Nanobody variants against a DUF6457 domain-containing protein

The target is a DUF6457 domain-containing protein from Actinomycetes, and the sequence used may be one domain of it: MTSDDWLARVAADLGVEPLAKTDDLLDLTREIAHSLERRFGPLTLFLLGQAVAAGGDRDVLVARLRAMLPAG
The binder is a nanobody of 119 residues, numbered here sequentially along the chain, and its starting sequence was: QVQLVESGGGLVQAGGSLRLSCAASGYTSSIYDMGWYRQAPGKERELVAGIIIGSGNTYYADSVKGRFTISRDNAKNTVYLQMNSLKPEDTAVYYCAAARSPRGKFDYWGQGTQVTVSS

Structure prediction before any mutation:
Amino acid sequence: MTSDDWLARVAADLGVEPLAKTDDLLDLTREIAHSLERRFGPLTLFLLGQAVAAGGDRDVLVARLRAMLPAG
Amino acid sequence: QVQLVESGGGLVQAGGSLRLSCAASGYTSSIYDMGWYRQAPGKERELVAGIIIGSGNTYYADSVKGRFTISRDNAKNTVYLQMNSLKPEDTAVYYCAAARSPRGKFDYWGQGTQVTVSS
């Protein structure tokens, strides 16, 4: 089972849309880990998922979250 | 009801600069974000830059970071996009857009202004 198979199977089991363009999500978690703490990566993505489920635009929200990170 | 009017598009040489303006009118107190999208022929419309009106915080697509700057004039409900170091790949129709919710869903759109970058 590849990582792509795993995510597709999770989406089907949970009844949600498959993830697309996962690289921007992974880049966000990497930036969070460098700027803050590694544990906040997954937690931020969970909050992002809640906002998207409520009708938010993922691309806009990812860009806004990246802009919130401290410089450095 | 919000109306958005873009201006400032045109033809420019690669490496050049252009400044777009977007004037908002109507029920502008309801706007949470204003921003710019672009659409090249045969491609989907994509986010370029945005600004949260209340805080002034800005955000950018990776493809324009360091080259484009979004700003606003609070007194006139006008948002600007300063585009520097332009590339032929920046050629597109640029749309001003506004969102009425913090979730970044842009539901008001201008008519668009053409930006053409020649090599």

The site lies near the end of the target chain. Ala51 and Ala54 sit in one helical stretch, Gly55, Gly56 and Asp57 form a loop, and Asp59 to Met68 lie in helix again. It mixes small nonpolar surface (the alanines, Val60) with charge: Asp57 and Asp59 are negative, Arg64 and Arg66 positive.

In the starting design, the binder's Asp33 (CDR1) formed a salt bridge with target Arg64, and Asp62 (framework) formed one with Arg66. Ile52 and Tyr59 (CDR2) lay against Arg64, and Tyr59 also covered Val60 and Ala63. Leu47 and Phe106 rested on Val60 too. In CDR3, the backbone of Pro102 hydrogen-bonded to Arg64, while Arg103 reached Ala54, Gly56 and Asp57. Lys65 sat near Arg66, which carries the same charge.

The structures and the changes in binding described here are a computational model's predictions; none of them was observed in an experiment. Each variant was built on the best design so far and replaced it only if it was predicted to bind better.

The first variant put proline in place of Arg103 in CDR3. Arg103 had lain against the target's Ala54 and Gly56, and its backbone had hydrogen-bonded with the backbone of Asp57. Predicted affinity was lower, and the starting design was kept. The model did not place Pro103 reliably, so its contacts are unknown. A likely reason is that proline has no backbone N-H, which makes it a poor substitute where the backbone was bonding.

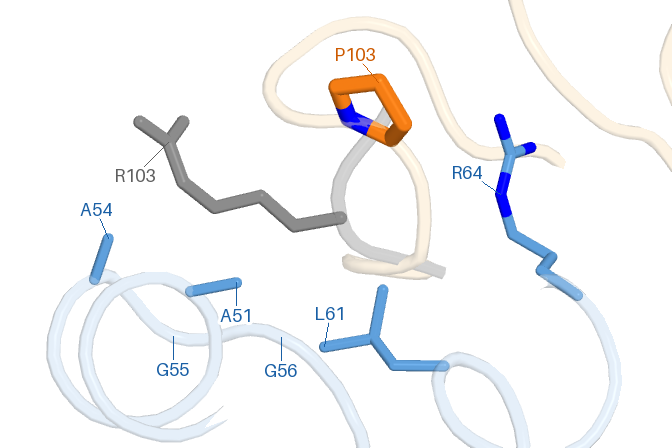
Close-up of proline in place of Arg103, with the old side chain gray, the new one orange and target residues Ala54, Gly56 and others nearby blue. Only one of the repeated predictions is pictured each time, with dashes for its possible hydrogen bonds; the text counts only contacts that most of the models share.

The next mutation was arginine in place of Gly104, also in CDR3. Gly104 had made only slight contact with the target's Asp57, Val60 and Arg64. The model predicted much lower affinity, so the starting design stayed in place. No dependable position came out for Arg104. A long, charged side chain was probably too bulky for a spot that had held a glycine.

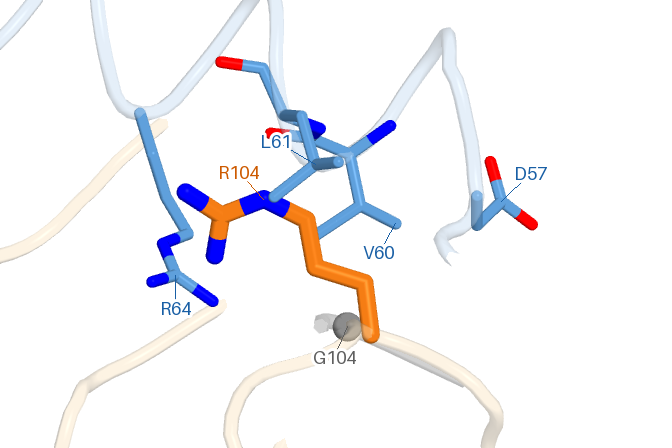
Arginine in place of Gly104, laid onto the earlier design's pose near target residues Asp57, Val60 and Arg64.

Leucine then took the place of Tyr59 in CDR2. The tyrosine had covered the target's Val60, Ala63 and Arg64. Predicted affinity fell by a large margin, and the mutation was dropped. Where Leu59 would sit was uncertain. Leucine is nonpolar but has neither an aromatic ring nor a hydroxyl, and losing those probably weakened the hold on this mixed patch.

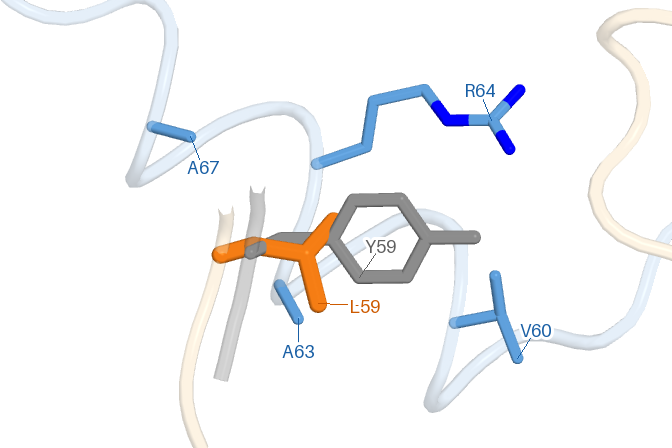
Close-up of leucine in place of Tyr59, with target residues Val60, Ala63, Arg64 and Ala67.

Another variant carried glycine in place of Tyr32 in CDR1, where the tyrosine had just grazed the target's Arg64. Predicted affinity was lower, and the starting design remained the best. The modelled pose was too uncertain to read contacts from. Glycine removes the whole aromatic side chain, which may have mattered, although so slight a contact does not fully explain the drop.

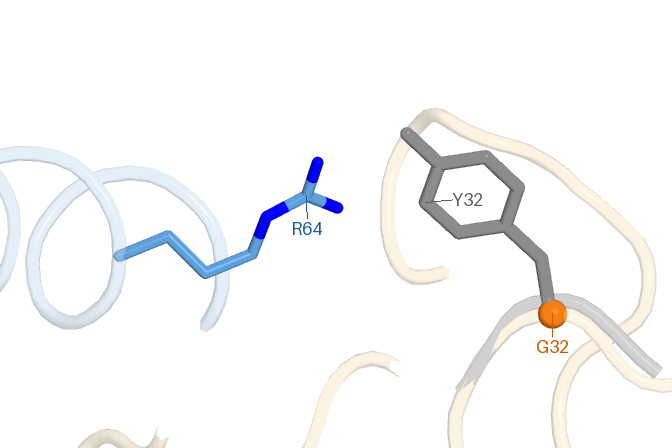
Close-up of glycine in place of Tyr32, with target residue Arg64.

Two mutations came together next: aspartate in place of Tyr59 and tyrosine in place of Phe106. Tyr59 had covered the target's Val60, Ala63 and Arg64, and Phe106 in CDR3 had rested on Val60. The pair was predicted to bind much more weakly and was not kept. Neither new residue was placed with confidence. Aspartate could in principle attract Arg64, but it is a poor match for Val60 and Ala63; how much the change at 106 added cannot be told.

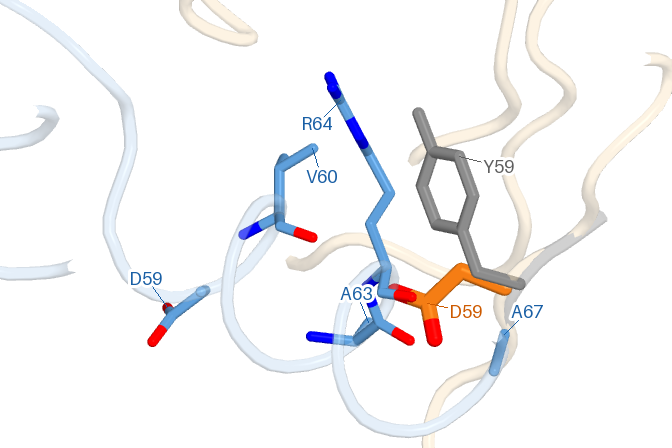
Aspartate in place of Tyr59, laid onto the earlier design's pose near target residues Asp59, Val60, Ala63 and Arg64.

A further pair joined phenylalanine in place of Tyr59 to leucine in place of Lys105. The tyrosine had its usual contacts with the target's Val60, Ala63 and Arg64, while Lys105 in CDR3 had only brushed Gly55. Much lower affinity was predicted, and the starting design was retained. The model gave no trustworthy position for either residue. Phenylalanine keeps the ring and loses the hydroxyl, and leucine gives up a positive charge; either loss could be responsible, and this variant does not separate them.

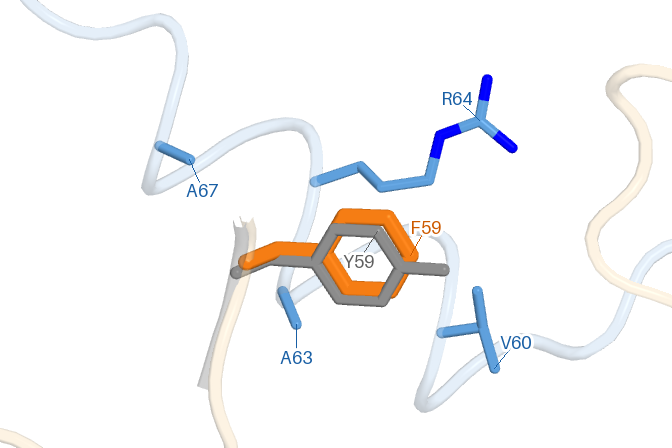
Close-up of phenylalanine in place of Tyr59, with target residues Val60, Ala63, Arg64 and Ala67.

Isoleucine was then tried in place of Arg103, the residue that lay against the target's Ala54 and Gly56 and shared a backbone hydrogen bond with Asp57. Predicted affinity was higher, and this became the best design so far. Ile103 rested on Ala51, Ala54, Gly55 and Gly56. Elsewhere, the binder's Tyr37 gained a hydrogen bond to Asp57, the backbone of Gly104 bonded with that of Asp57, and Lys105 settled against Gly55. A compact nonpolar side chain probably suits this alanine and glycine surface better than a charged one.

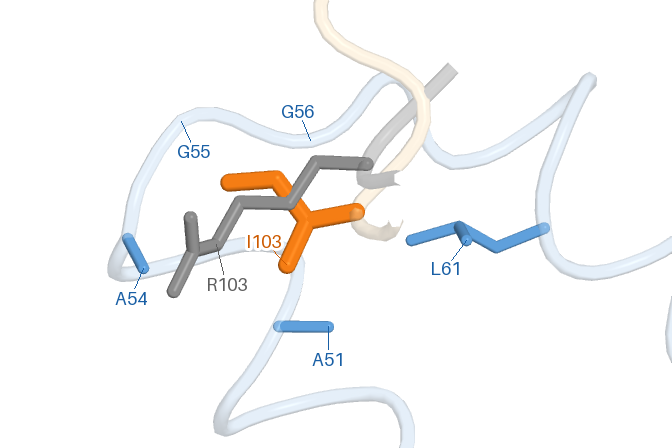
Close-up of isoleucine in place of Arg103, with target residues Ala51, Ala54, Gly55, Gly56 and Leu61.

With Ile103 carried forward, arginine was placed at position 32 instead of Tyr32, which still made slight contact with the target's Arg64. The prediction was lower affinity, and the Ile103 design was kept. Arg32 held no steady contact with the target. Loss of the aromatic ring is a plausible cause, and a second positive charge near Arg64 would not be expected to help.

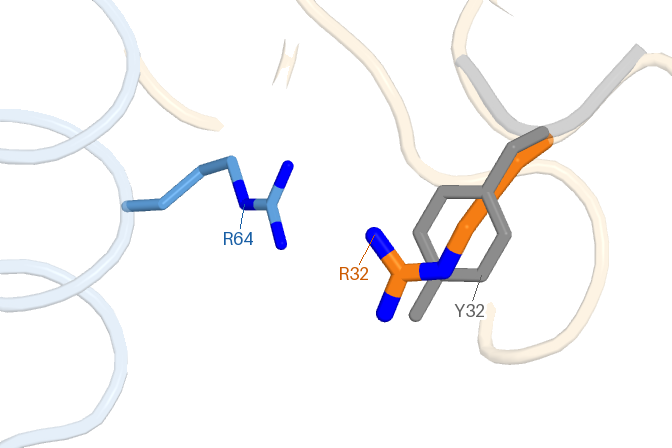
Close-up of arginine in place of Tyr32, with target residue Arg64.

Lysine in place of Tyr32 was tested on the same background, again replacing a ring that lightly touched the target's Arg64. Predicted affinity was much lower, and the mutation was not kept. Lys32 found no lasting contact, and the backbone hydrogen bond between the binder's Gly104 and the target's Asp57 disappeared. As with arginine, the ring had been exchanged for a flexible, positively charged chain.

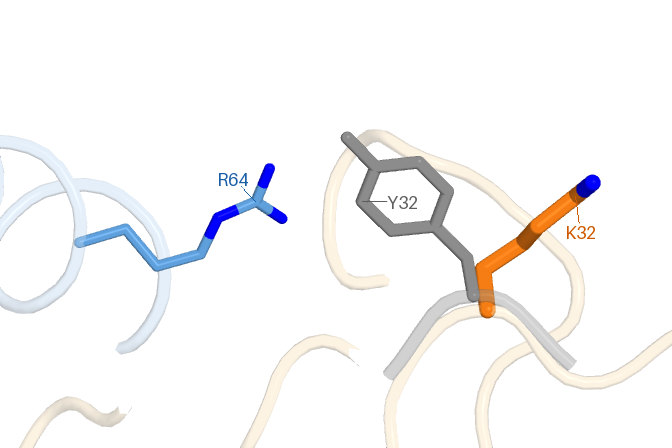
Close-up of lysine in place of Tyr32, with target residue Arg64.

Aspartate in place of Tyr32 reversed the charge at this position, beside the same Arg64 of the target. The model again put affinity much lower, and the Ile103 design stood. Asp32 made no stable contact, and the Gly104 to Asp57 backbone bond was lost here too. Since an opposite charge did not help, charge alone does not account for position 32; the missing aromatic ring fits better.

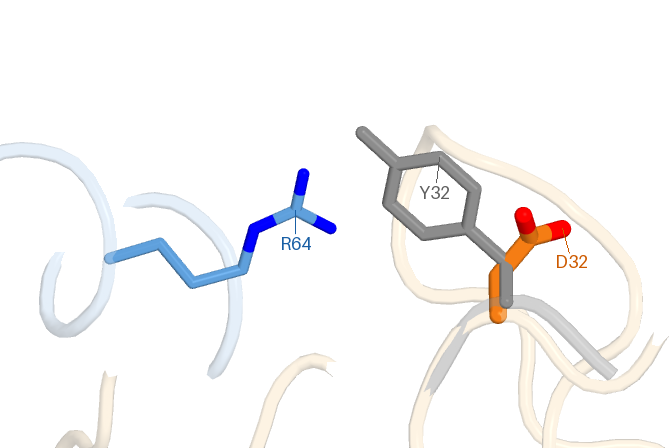
Close-up of aspartate in place of Tyr32, with target residue Arg64.

Leucine in place of Tyr59 was now examined with Ile103 present. Tyr59 still covered the target's Val60, Ala63 and Arg64. Predicted affinity was again far lower, and the tyrosine stayed. Leu59 could not be positioned reliably. The new CDR3 residue evidently did not make up for the lost ring and hydroxyl.

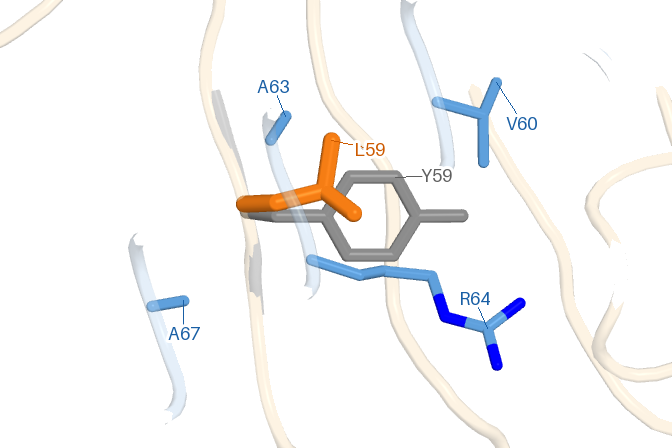
Leucine in place of Tyr59, laid onto the earlier design's pose near target residues Val60, Ala63, Arg64 and Ala67.

The following variant combined isoleucine in place of Tyr59 with threonine in place of Lys105. Tyr59 had the same three target neighbors, and Lys105 lay against Gly55. Together they were predicted to reduce affinity greatly, and neither was adopted. Both new residues were left without a dependable pose. Isoleucine, like leucine, lacks the ring and hydroxyl, but the shorter side chain at 105 may have contributed.

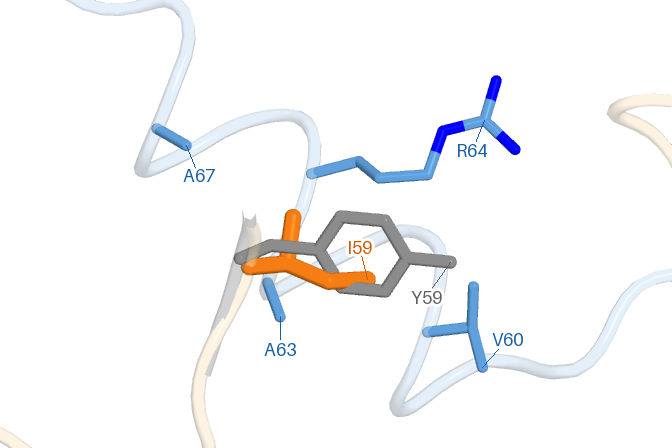
Isoleucine in place of Tyr59, laid onto the earlier design's pose near target residues Val60, Ala63, Arg64 and Ala67.

Leucine in place of Asn57 changed a CDR2 residue that had no steady contact with the target. Predicted affinity rose, and Leu57 joined Ile103 in the best design so far. The new side chain rested on the target's Ala67. Replacing a polar side chain with a nonpolar one probably added a favorable contact with the alanine.

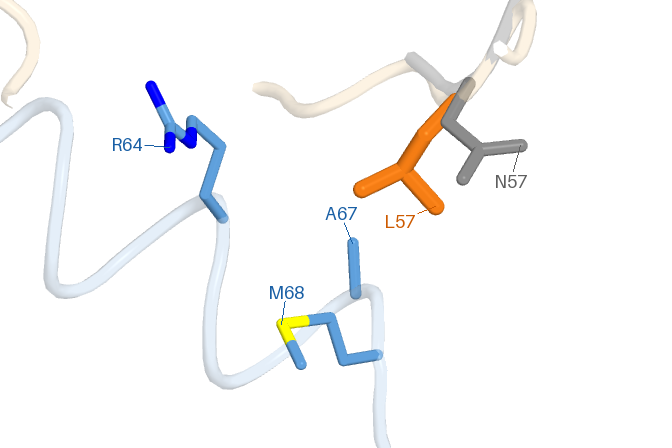
Close-up of leucine in place of Asn57, with target residues Arg64, Ala67 and Met68.

Arginine in place of Gly104 was then tested on this design, in which the glycine's backbone hydrogen-bonded with that of the target's Asp57. Predicted affinity dropped sharply, and Gly104 was kept. The model was unsure where Arg104 belonged. Bulk remains the simplest explanation, as it was on the starting design.

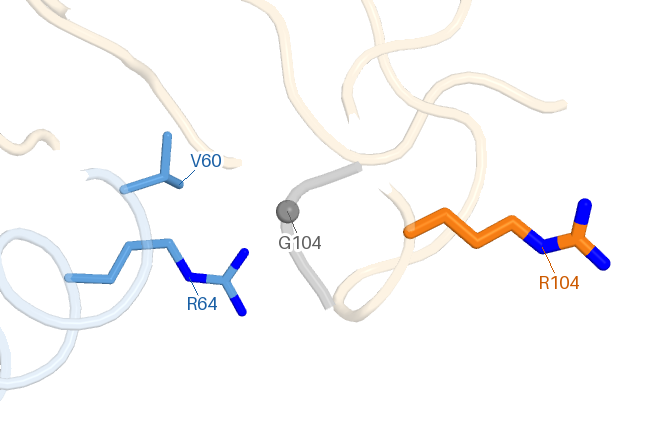
Arginine in place of Gly104, laid onto the earlier design's pose near target residues Val60 and Arg64.

Proline in place of Tyr32 also removed the ring that lightly touched the target's Arg64. Much lower affinity was predicted, and the design with Ile103 and Leu57 was retained. Pro32 had no steady contact of its own, and Ile103 no longer reached Ala51. This is again consistent with a need for the aromatic side chain, though the contacts show only part of why.

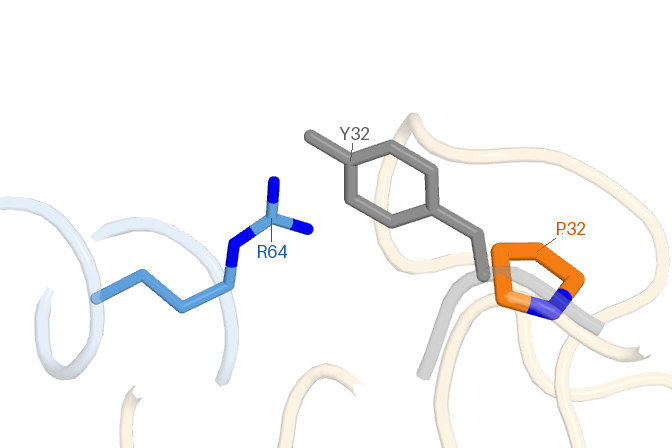
Close-up of proline in place of Tyr32, with target residue Arg64.

The next pair was phenylalanine in place of Ser29 in CDR1 and arginine in place of Lys105. Ser29 had no steady contact with the target, and Lys105 lay against Gly55. Predicted affinity was essentially unchanged, so the pair was not carried forward. Phe29 still touched nothing steadily, while Arg105 stayed on Gly55 and its side chain gained a hydrogen bond to the backbone of Ala54. Both lysine and arginine are long and positively charged, which may be why the exchange made so little difference.

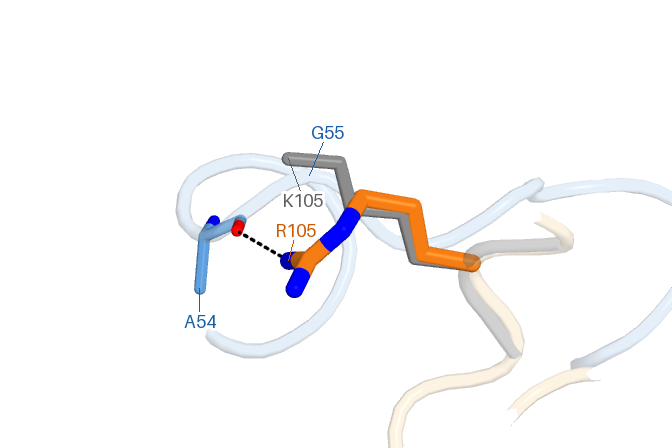
Close-up of arginine in place of Lys105, with target residues Ala54 and Gly55.

Glutamate in place of Asp33 and valine in place of Ile52 were introduced together. Asp33 formed the salt bridge with the target's Arg64, and Ile52 lay against the same arginine. Predicted affinity was higher, and both mutations were adopted. Glu33 kept the salt bridge and also lay along Arg64, and Val52 still touched it, while Ile103 lost its contacts with Gly55 and Gly56. The longer acid may have gripped Arg64 more fully, but the two changes were not tested apart.

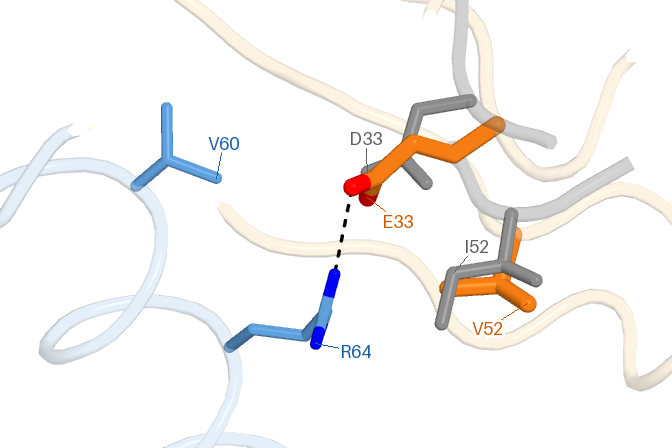
Close-up of glutamate in place of Asp33 and valine in place of Ile52, with target residues Val60 and Arg64.

That left the overall best design, with Glu33, Val52, Leu57 and Ile103. Its predicted affinity was much higher than the starting design's, and the model was moderately confident in its interface. Its sequence is: QVQLVESGGGLVQAGGSLRLSCAASGYTSSIYEMGWYRQAPGKERELVAGIVIGSGLTYYADSVKGRFTISRDNAKNTVYLQMNSLKPEDTAVYYCAAARSPIGKFDYWGQGTQVTVSS

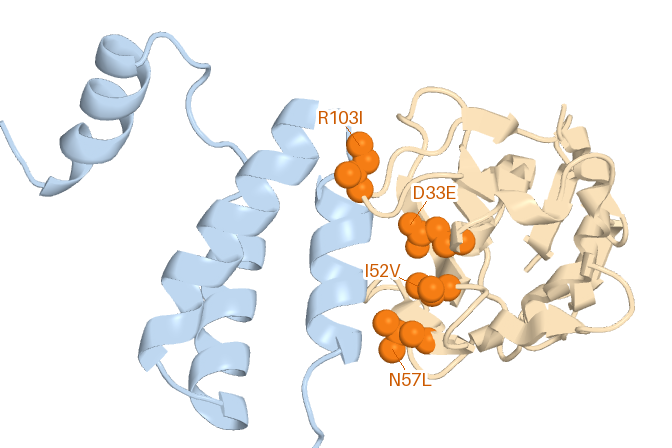
The whole final complex, with the target pale blue, the binder pale orange and the side chains that differ from the start shown as orange spheres.

For this target, the predictions favor a binder built around Arg64 and the small nonpolar surfaces beside it. Position 33 needs an acid to pair with Arg64; glutamate is a reasonable choice, though its gain came jointly with valine at 52, where a small aliphatic side chain is suitable. Position 59 should stay tyrosine: leucine failed to match it on two backgrounds, and aspartate, phenylalanine and isoleucine did no better in pairs, so the hydroxyl's own share is unsettled. Tyrosine is also favored at 32, where glycine, proline and either charge were all predicted to weaken binding. Position 57 gains from a nonpolar side chain facing Ala67, and 103 from isoleucine against Ala51 and Ala54, rather than arginine or proline. Position 104 should remain glycine, with no bulky arginine. At 105, lysine or arginine seems acceptable, while leucine and threonine appeared only in losing pairs. Leu47 and Phe106 on Val60, and Asp62 paired with Arg66, are sensible to keep, though none was tested alone. Lys65, close to the like-charged Arg66, was never varied and remains an open question.